# Mutational analysis of a minibinder against a Nocardia HEPN domain protein

The starting design is a 67-residue minibinder, two helices joined by a loop, set against a SAV-6107-like HEPN domain-containing protein from Nocardia. All structures and binding outcomes described here are computed, and none is measured.

Target sequence (possibly one domain of the protein): MSDQFGHRPRRRPRRARAPRPTVAQRLAAVDRLLDGEVSDAGGVWSRATAWILRLALEQAVDDLWRRVAPDLVRCPMRAQLLALRVYATPATAARVGALWAALSRAVHHHDYDLAPAVADLRRWREQTADLAAELATTGRAPEFAWVHRELD

Starting binder sequence: MSLLELLDAEEEYLERSKRRLERILRLVEGDDEDYTPEEKEEVKEAVTKSIKKVEKKIEAVRRRKRR

Structure prediction before any mutation:
């Protein structure tokens, strides 16, 4: 049975029925893979590493939308990048888009394509972390809410 | 910071968010050839719903300020 024949909606709403890994947890999983504890049989390791990084990047963008425009989470990534050009900056959206495209190519690399080098995966991991941190600070409510919650 | 000052800050934040969402609508209605009509319509629908949600939050903040 192949995933190609299964129905897999790419815009399925991400409801909070079960906890999903955080961006930090996904990056930790990538770090375990990059430590070399998993051999790369036929490129499986490199595809898995790239796949987890892409999930982390997508989740960082989704987390932004859940704060400011939850309905955008259901849009394809390309449409989300259009909105990101305006909500954040064109530079940030371009960096997200370029990294997402690189990770997507790595996830789908073919026998005749070169698998990404370990150095590329490590660089992409750092780029993912940097962008996730930047996106996490975008569109935040004023910190006055936490001060009020602590009852000065 | 007083409750009124917190509510004023929240209202200002929501108004900024609304203005950013409205800018997305203007971009979607422009002549951007990089995106298909379907992609533009999906963004337009999602952003329109988000604007309505933000408008409801703004009104709720304003009601609390009147108390």

Binder helix 1 runs from target Phe144, past the target's Gly139–Pro142 loop, to a largely nonpolar patch formed by target Leu82, Ala83, Val86 and Tyr87. The binder loop meets target Arg78, Leu82 and Arg85, and helix 2 returns along target Ala79, Pro76, Leu72, Asp71 and Ala69. Each variant carries mutations in the binder and is compared with the baseline, the best design up to that point.

Variant 1. In terms of predicted binding, Y13S/D34A is a large step backward from the baseline. Binder Tyr13, in helix 1, normally lies along target Gly139–Pro142 and hydrogen-bonds to the Gly139 backbone, while loop residue Asp34 bonds through its own backbone to target Arg78. The variant has no reliable pose. Serine is probably too short to replace the ring, although D34A may also contribute.

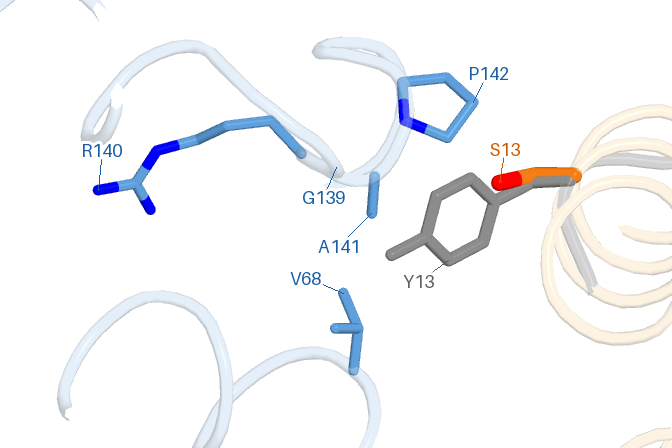
Y13S overlaid on the earlier design's pose near target Val68 and Gly139–Pro142, with the old side chain gray, the new one orange and target residues blue. Only one of the repeated predictions is pictured each time, with dashes for its possible hydrogen bonds; the text counts only contacts that most of the models share.

Variant 2. For S17N, the predicted effect on binding is favorable. Binder Ser17, in helix 1, hydrogen-bonds only to target Tyr87. Asparagine keeps that bond, packs against target Val68 and bonds to its backbone, probably because the longer amide can both donate and accept. Elsewhere, binder Ser50 gains a hydrogen bond to target Asp71, and binder Tyr13 stops packing on target Gly139. S17N enters the baseline.

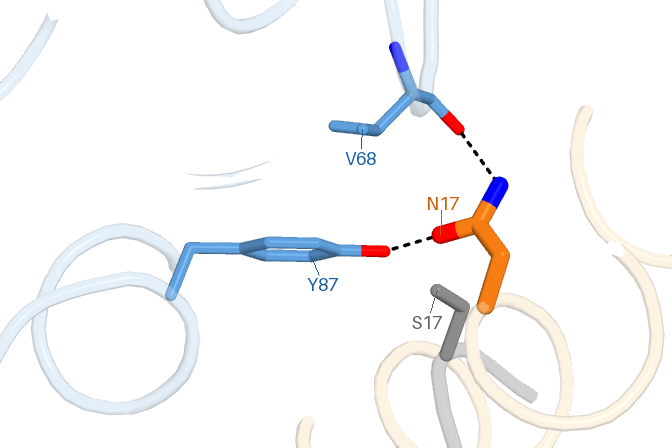
S17N with target Val68 and Tyr87.

Variant 3. N17W/A46L is expected to weaken affinity for the target sharply, and the model cannot place the binder with confidence. Tryptophan removes the amide that links target Val68 and Tyr87, and leucine enlarges a helix 2 residue already resting on target Asp71 and Leu72. Crowding at either site is plausible.

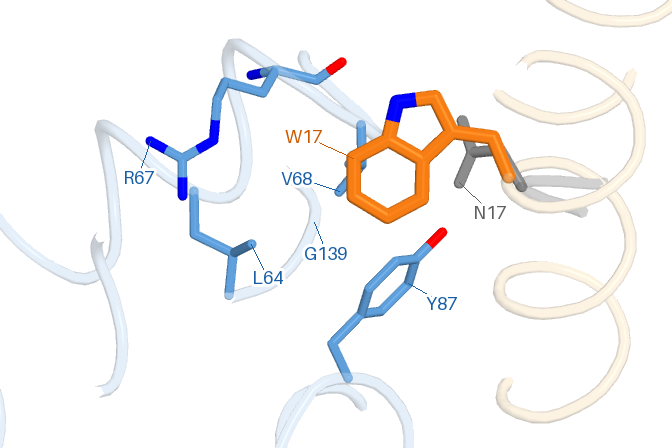
N17W overlaid on the earlier design's pose, with target Leu64, Arg67, Val68, Tyr87 and Gly139.

Variant 4. The model indicates that L21R weakens the interface. Binder Leu21, in helix 1, packs against target Tyr87, whereas arginine contacts target Ala69 and hydrogen-bonds to the backbone of target Val68. Binder Asn17 loses its bonds to Val68 and Tyr87, which suggests that the new polar contact displaces a more useful arrangement. The baseline keeps leucine.

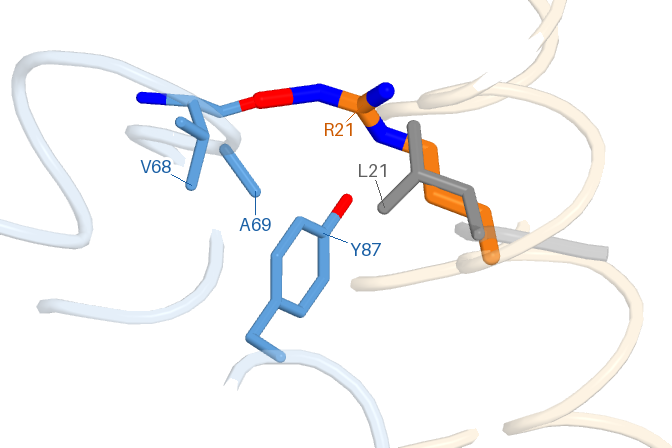
L21R with target Val68, Ala69 and Tyr87.

Variant 5. Applied to the baseline, R23H/L27P is predicted to disfavor binding strongly, and no dependable pose emerges. Binder Arg23 packs on target Val86, while Leu27 has no stable target contact in this baseline. Proline lacks the backbone NH that helical hydrogen bonding requires, so distortion of helix 1 is a likely cause, but the histidine is not tested separately.

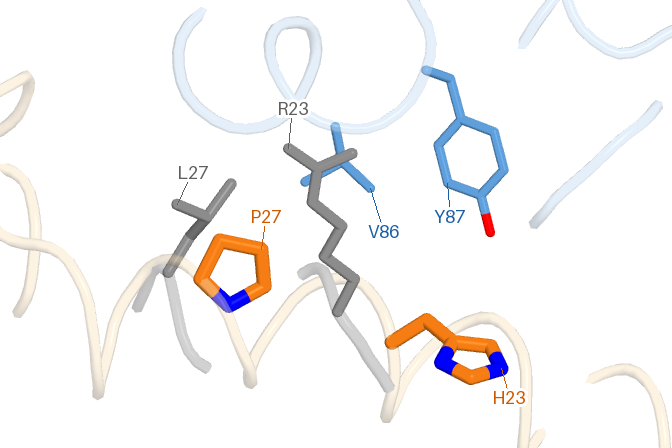
R23H and L27P with target Val86 and Tyr87.

Variant 6. N17T/E33G is a step backward in computed binding. Threonine still packs against target Val68 but makes none of the asparagine's hydrogen bonds, and binder Arg20 loses contact with target Val86. Binder loop position 33 has no persistent target contact with either side chain. The missing amide is the more direct explanation, though glycine may also loosen the loop.

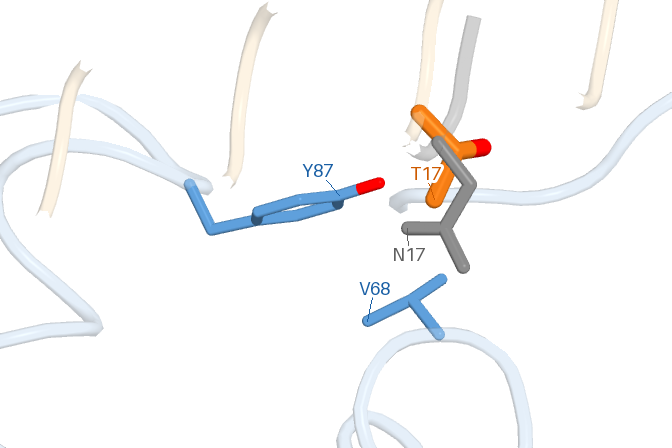
N17T with target Val68 and Tyr87.

Variant 7. For E10Y/R64K, the modelled effect on binding is favorable. In helix 1, Glu10 contacts target Phe144, whereas Tyr10 packs on target Ala141. Near the end of helix 2, Lys64 reaches target Leu151, where arginine has no lasting contact. Binder Tyr13 also resumes packing on target Gly139. Added nonpolar contact may explain the gain, which cannot be assigned to either mutation. Both are carried forward.

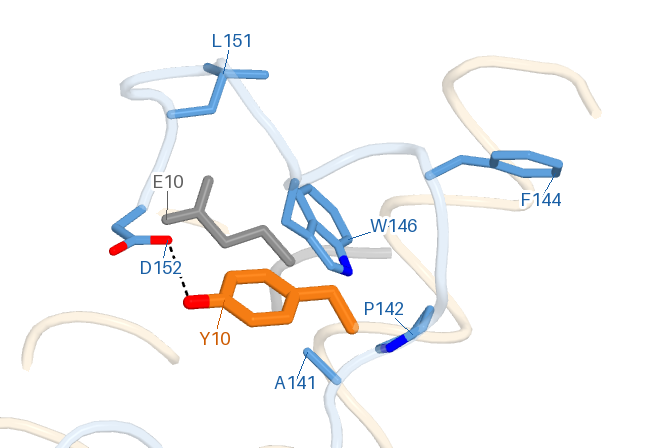
E10Y with target Ala141, Pro142, Phe144, Trp146, Leu151 and Asp152.

Variant 8. N17F/K64W is predicted to lower affinity greatly, leaving the binder without a well-defined placement. Phenylalanine cannot reproduce the hydrogen bonds of binder Asn17 to target Val68 and Tyr87, and tryptophan adds bulk where Lys64 meets target Leu151. The result resembles variant 3 and suggests that large rings fit poorly at position 17, although each is accompanied by another mutation.

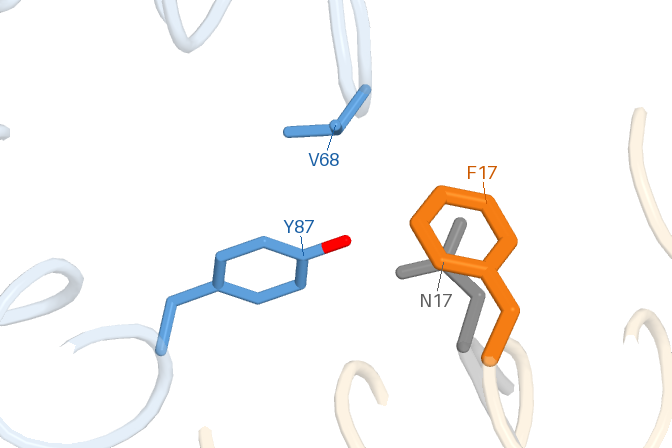
N17F with target Val68 and Tyr87.

Variant 9. According to the model, Y10M/E45K leaves the strength of the interface about the same. Binder Met10 packs on target Pro142 in place of the tyrosine's contact with target Ala141, apparently an even exchange. Position 45, in helix 2, makes no steady target contact with either charge. The baseline is retained.

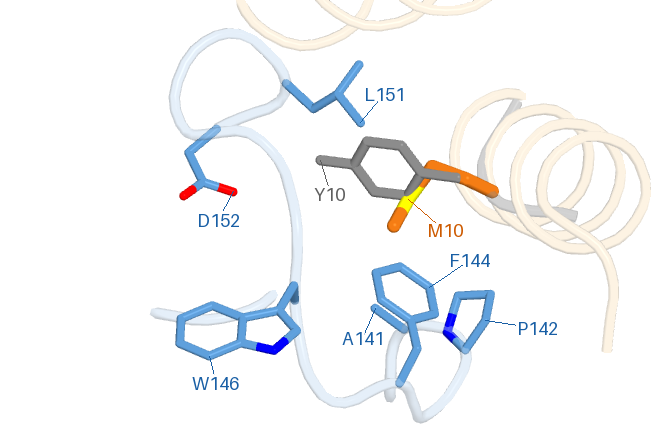
Y10M with target Ala141, Pro142, Phe144, Trp146, Leu151 and Asp152.

Variant 10. Applied to the baseline, Y35F/V43A is predicted to favor binding. In the binder loop, Phe35 gives up the tyrosine's hydrogen bond to the backbone of target Arg78, but packs on target Ala79 as well as Arg78 and Leu82. In helix 2, Val43 packs on Ala79, whereas alanine only grazes it and target Cys75. Binder Glu33 gains contact with Leu82 and a salt bridge to target Arg85, while binder Asn17, Glu42 and Ala46 lose some packing. The smaller residue may give the ring room to settle, but the mutations are not separated. Both join the baseline.

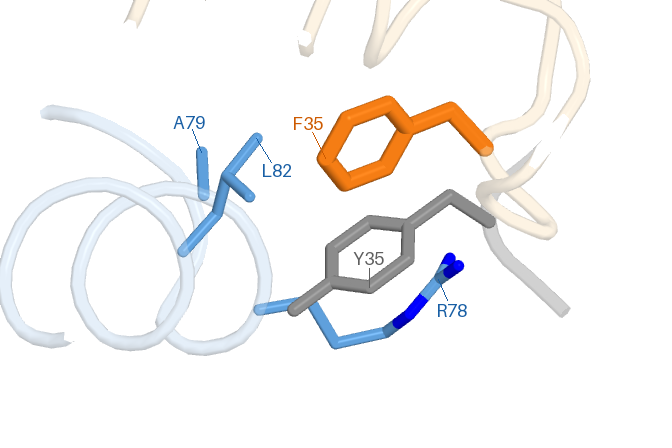
Y35F with target Arg78, Ala79 and Leu82.

Variant 11. In computed binding, Y10R/A46V is neither a gain nor a loss. Binder Tyr10 by now only brushes target Ala141, Pro142 and His148, and arginine makes no stable contact. Binder Val46 extends the alanine's packing on target Asp71 to Leu72 and Cys75, while binder Ser50 loses target Ala69. Modest growth at position 46 appears tolerable, but the pair is not adopted.

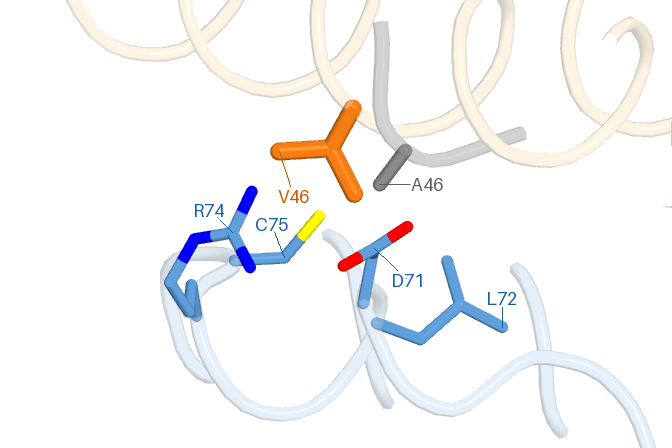
A46V with target Asp71, Leu72, Arg74 and Cys75.

Variant 12. For Y13F/A46Y, the predicted effect on binding is strongly unfavorable, and the pose becomes uncertain. Phenylalanine lacks the hydroxyl with which binder Tyr13 can bond to the backbone of target Gly139. Tyrosine at position 46 puts a large ring where alanine lies against target Asp71. Either a lost bond or crowding could be responsible.

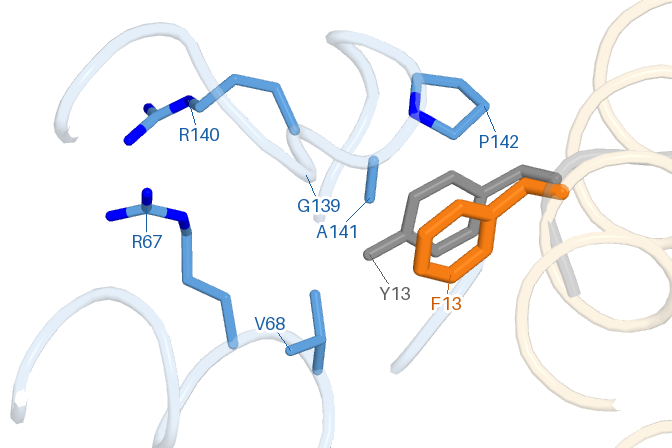
Y13F overlaid on the earlier design's pose, with target Arg67, Val68 and Gly139–Pro142.

Variant 13. E33W is expected to leave affinity essentially as it is. Binder Glu33 packs on target Leu82 and forms a salt bridge with target Arg85, whereas tryptophan packs against both. The broad ring may compensate for the lost charge pair, so this salt bridge appears replaceable. Glutamate stays in the baseline.

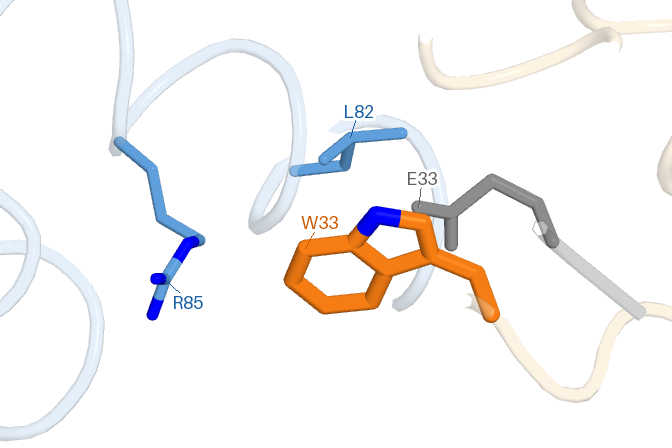
E33W with target Leu82 and Arg85.

Variant 14. The model finds that L21I/K49N weakens the interface. Binder Ile21 contacts target Ala69 instead of Tyr87, suggesting that branching close to the backbone changes the fit. In helix 2, Asn49 still packs on target Asp71 but lacks the lysine's complementary charge, and binder Glu39 loses target Pro76. Either mutation may contribute, and neither is kept.

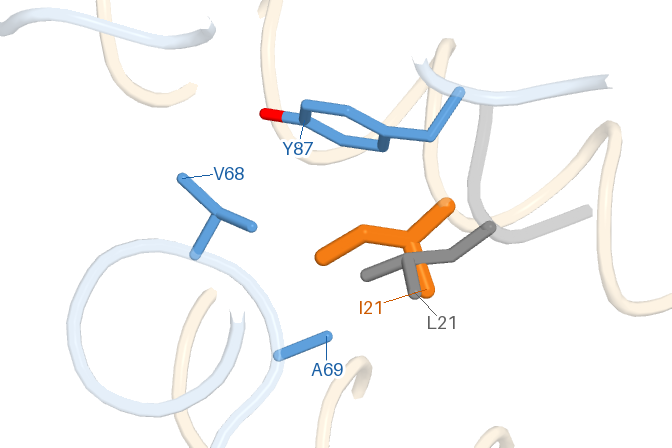
L21I with target Val68, Ala69 and Tyr87.

Variant 15. Applied to the baseline, L21H strongly disfavors predicted binding. Histidine retains the leucine's packing on target Tyr87 and adds hydrogen bonds to that residue and to the backbone of target Val68. Binder Asn17 loses its original bonds to these same partners, gaining instead a bond from its backbone to Tyr87. As with arginine, a polar residue at position 21 appears to compete with Asn17. The contacts do not explain why the loss is so large, particularly as binder Lys64 gains a salt bridge to target Glu150.

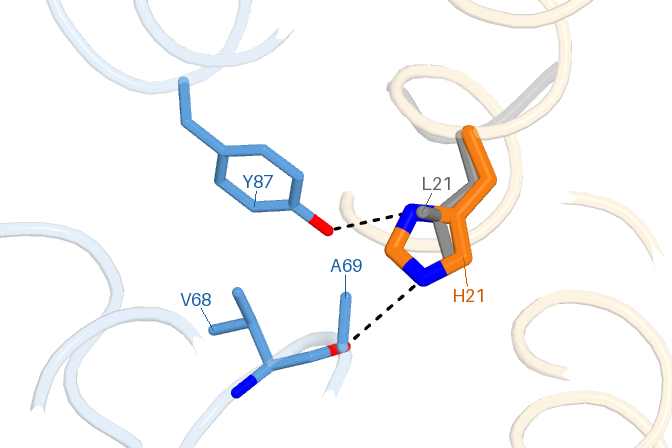
L21H with target Val68, Ala69 and Tyr87.

Variant 16. In terms of modelled binding, Y13R/K49V is about level with the baseline. Binder Arg13 hydrogen-bonds to the backbone of target Gly139 and Arg140 and packs on target Ala141 and Phe144, so a long donor can apparently stand in for tyrosine. Binder Val49 has only slight contact with target Asp71, on which lysine packs, while binder Tyr10 gains target Phe144 and Val147. Gains and losses may offset each other, and the baseline is unchanged.

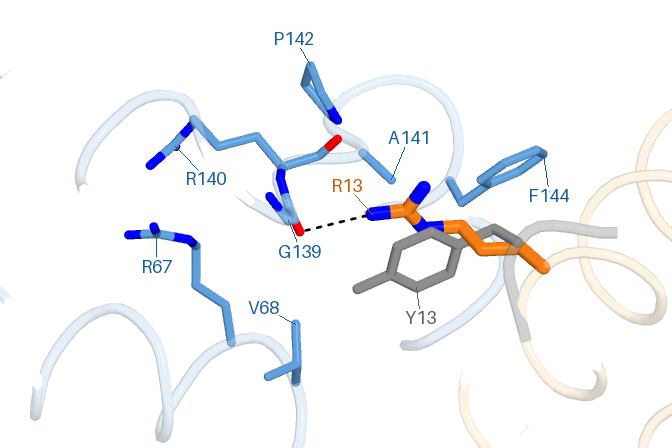
Y13R with target Arg67, Val68, Gly139–Pro142 and Phe144.

Variant 17. For A60V, the predicted effect on binding is negligible. Binder Ala60, in helix 2, lies just within reach of target Asp152, and valine makes no persistent target contact. The position seems peripheral, and alanine is kept.

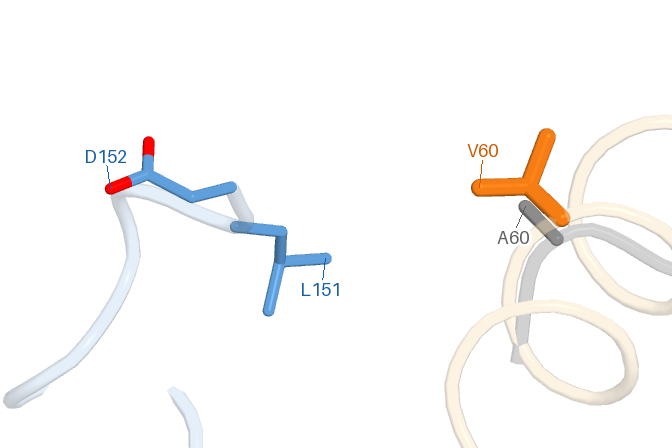
A60V with target Leu151 and Asp152.

Variant 18. L27Y/F35I is predicted to reduce affinity for the target. Binder Tyr27 keeps the leucine's contact with target Leu82, adds target Val86 and hydrogen-bonds to target Arg85. Binder Ile35 retains target Ala79 and Leu82 but no longer packs on Arg78, and binder Arg20 loses Val86. Removal of the ring at position 35 may outweigh the additions, though the tyrosine could itself be costly.

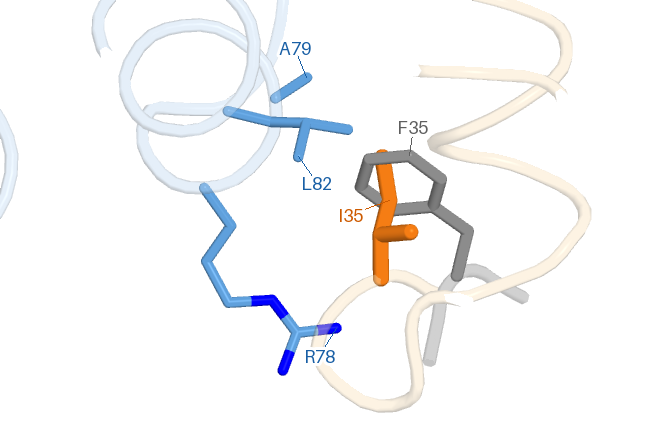
F35I with target Arg78, Ala79 and Leu82.

Variant 19. The model indicates that L6I/K53H leaves the interface about as strong as before. Early in helix 1, Ile6 keeps the leucine's contact with target Phe144 and exchanges Trp146 for Val147. In helix 2, His53 replaces the lysine's salt bridge to target Asp71 with a hydrogen bond. Each appears to preserve the role of its position, and neither is adopted.

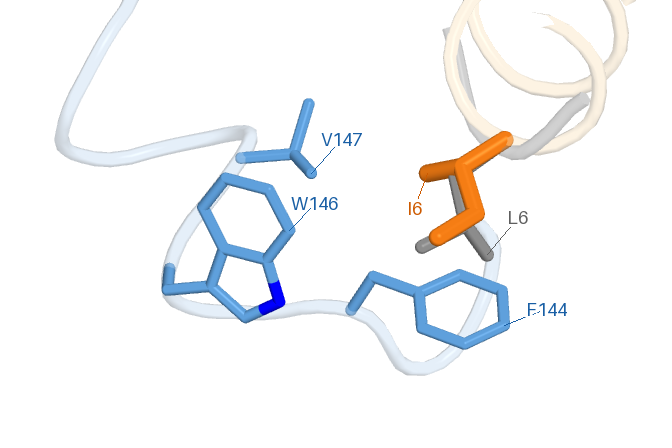
L6I with target Phe144, Trp146 and Val147.

The best design overall is variant 10, which carries E10Y/S17N/Y35F/V43A/R64K. Its predicted binding is far better than that of the starting design, and its interface is modelled with confidence.

Final binder sequence: MSLLELLDAYEEYLERNKRRLERILRLVEGDDEDFTPEEKEEAKEAVTKSIKKVEKKIEAVRRKKRR

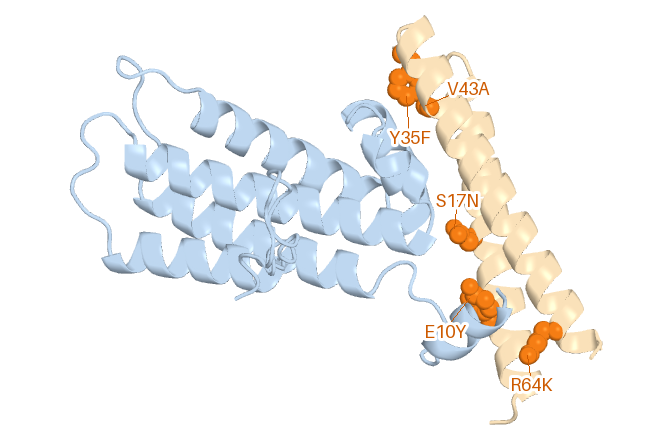
The final complex, with the target pale blue, the binder pale orange and the side chains that differ from the start as orange spheres.

The predictions favor a compact amide at binder position 17, where asparagine links the backbone of target Val68 to target Tyr87. They favor leucine beside it at position 21, packing on Tyr87 without competing for those hydrogen bonds. Position 13 appears to need a long side chain that donates to the backbone of target Gly139, either tyrosine or arginine.

Around these positions, the preferred design covers target Leu82, Ala83, Val86 and Tyr87 with binder Arg20, Arg23, Ile24, Leu27 and Val28. Phenylalanine at binder position 35, together with alanine at 43, suits the surface of target Arg78, Ala79 and Leu82. An aliphatic residue at binder position 6 meets target Phe144, binder Glu39 pairs with target Arg78, and a small residue at 46 and a donor at 53 face target Asp71. Binder positions 10, 33, 45 and 60 appear more permissive.

The predictions argue most directly against arginine or histidine at binder position 21. On the weaker evidence of paired mutations, they also disfavor threonine or large rings at 17, isoleucine at 21 or 35, serine or phenylalanine at 13, leucine or tyrosine at 46, and proline within helix 1.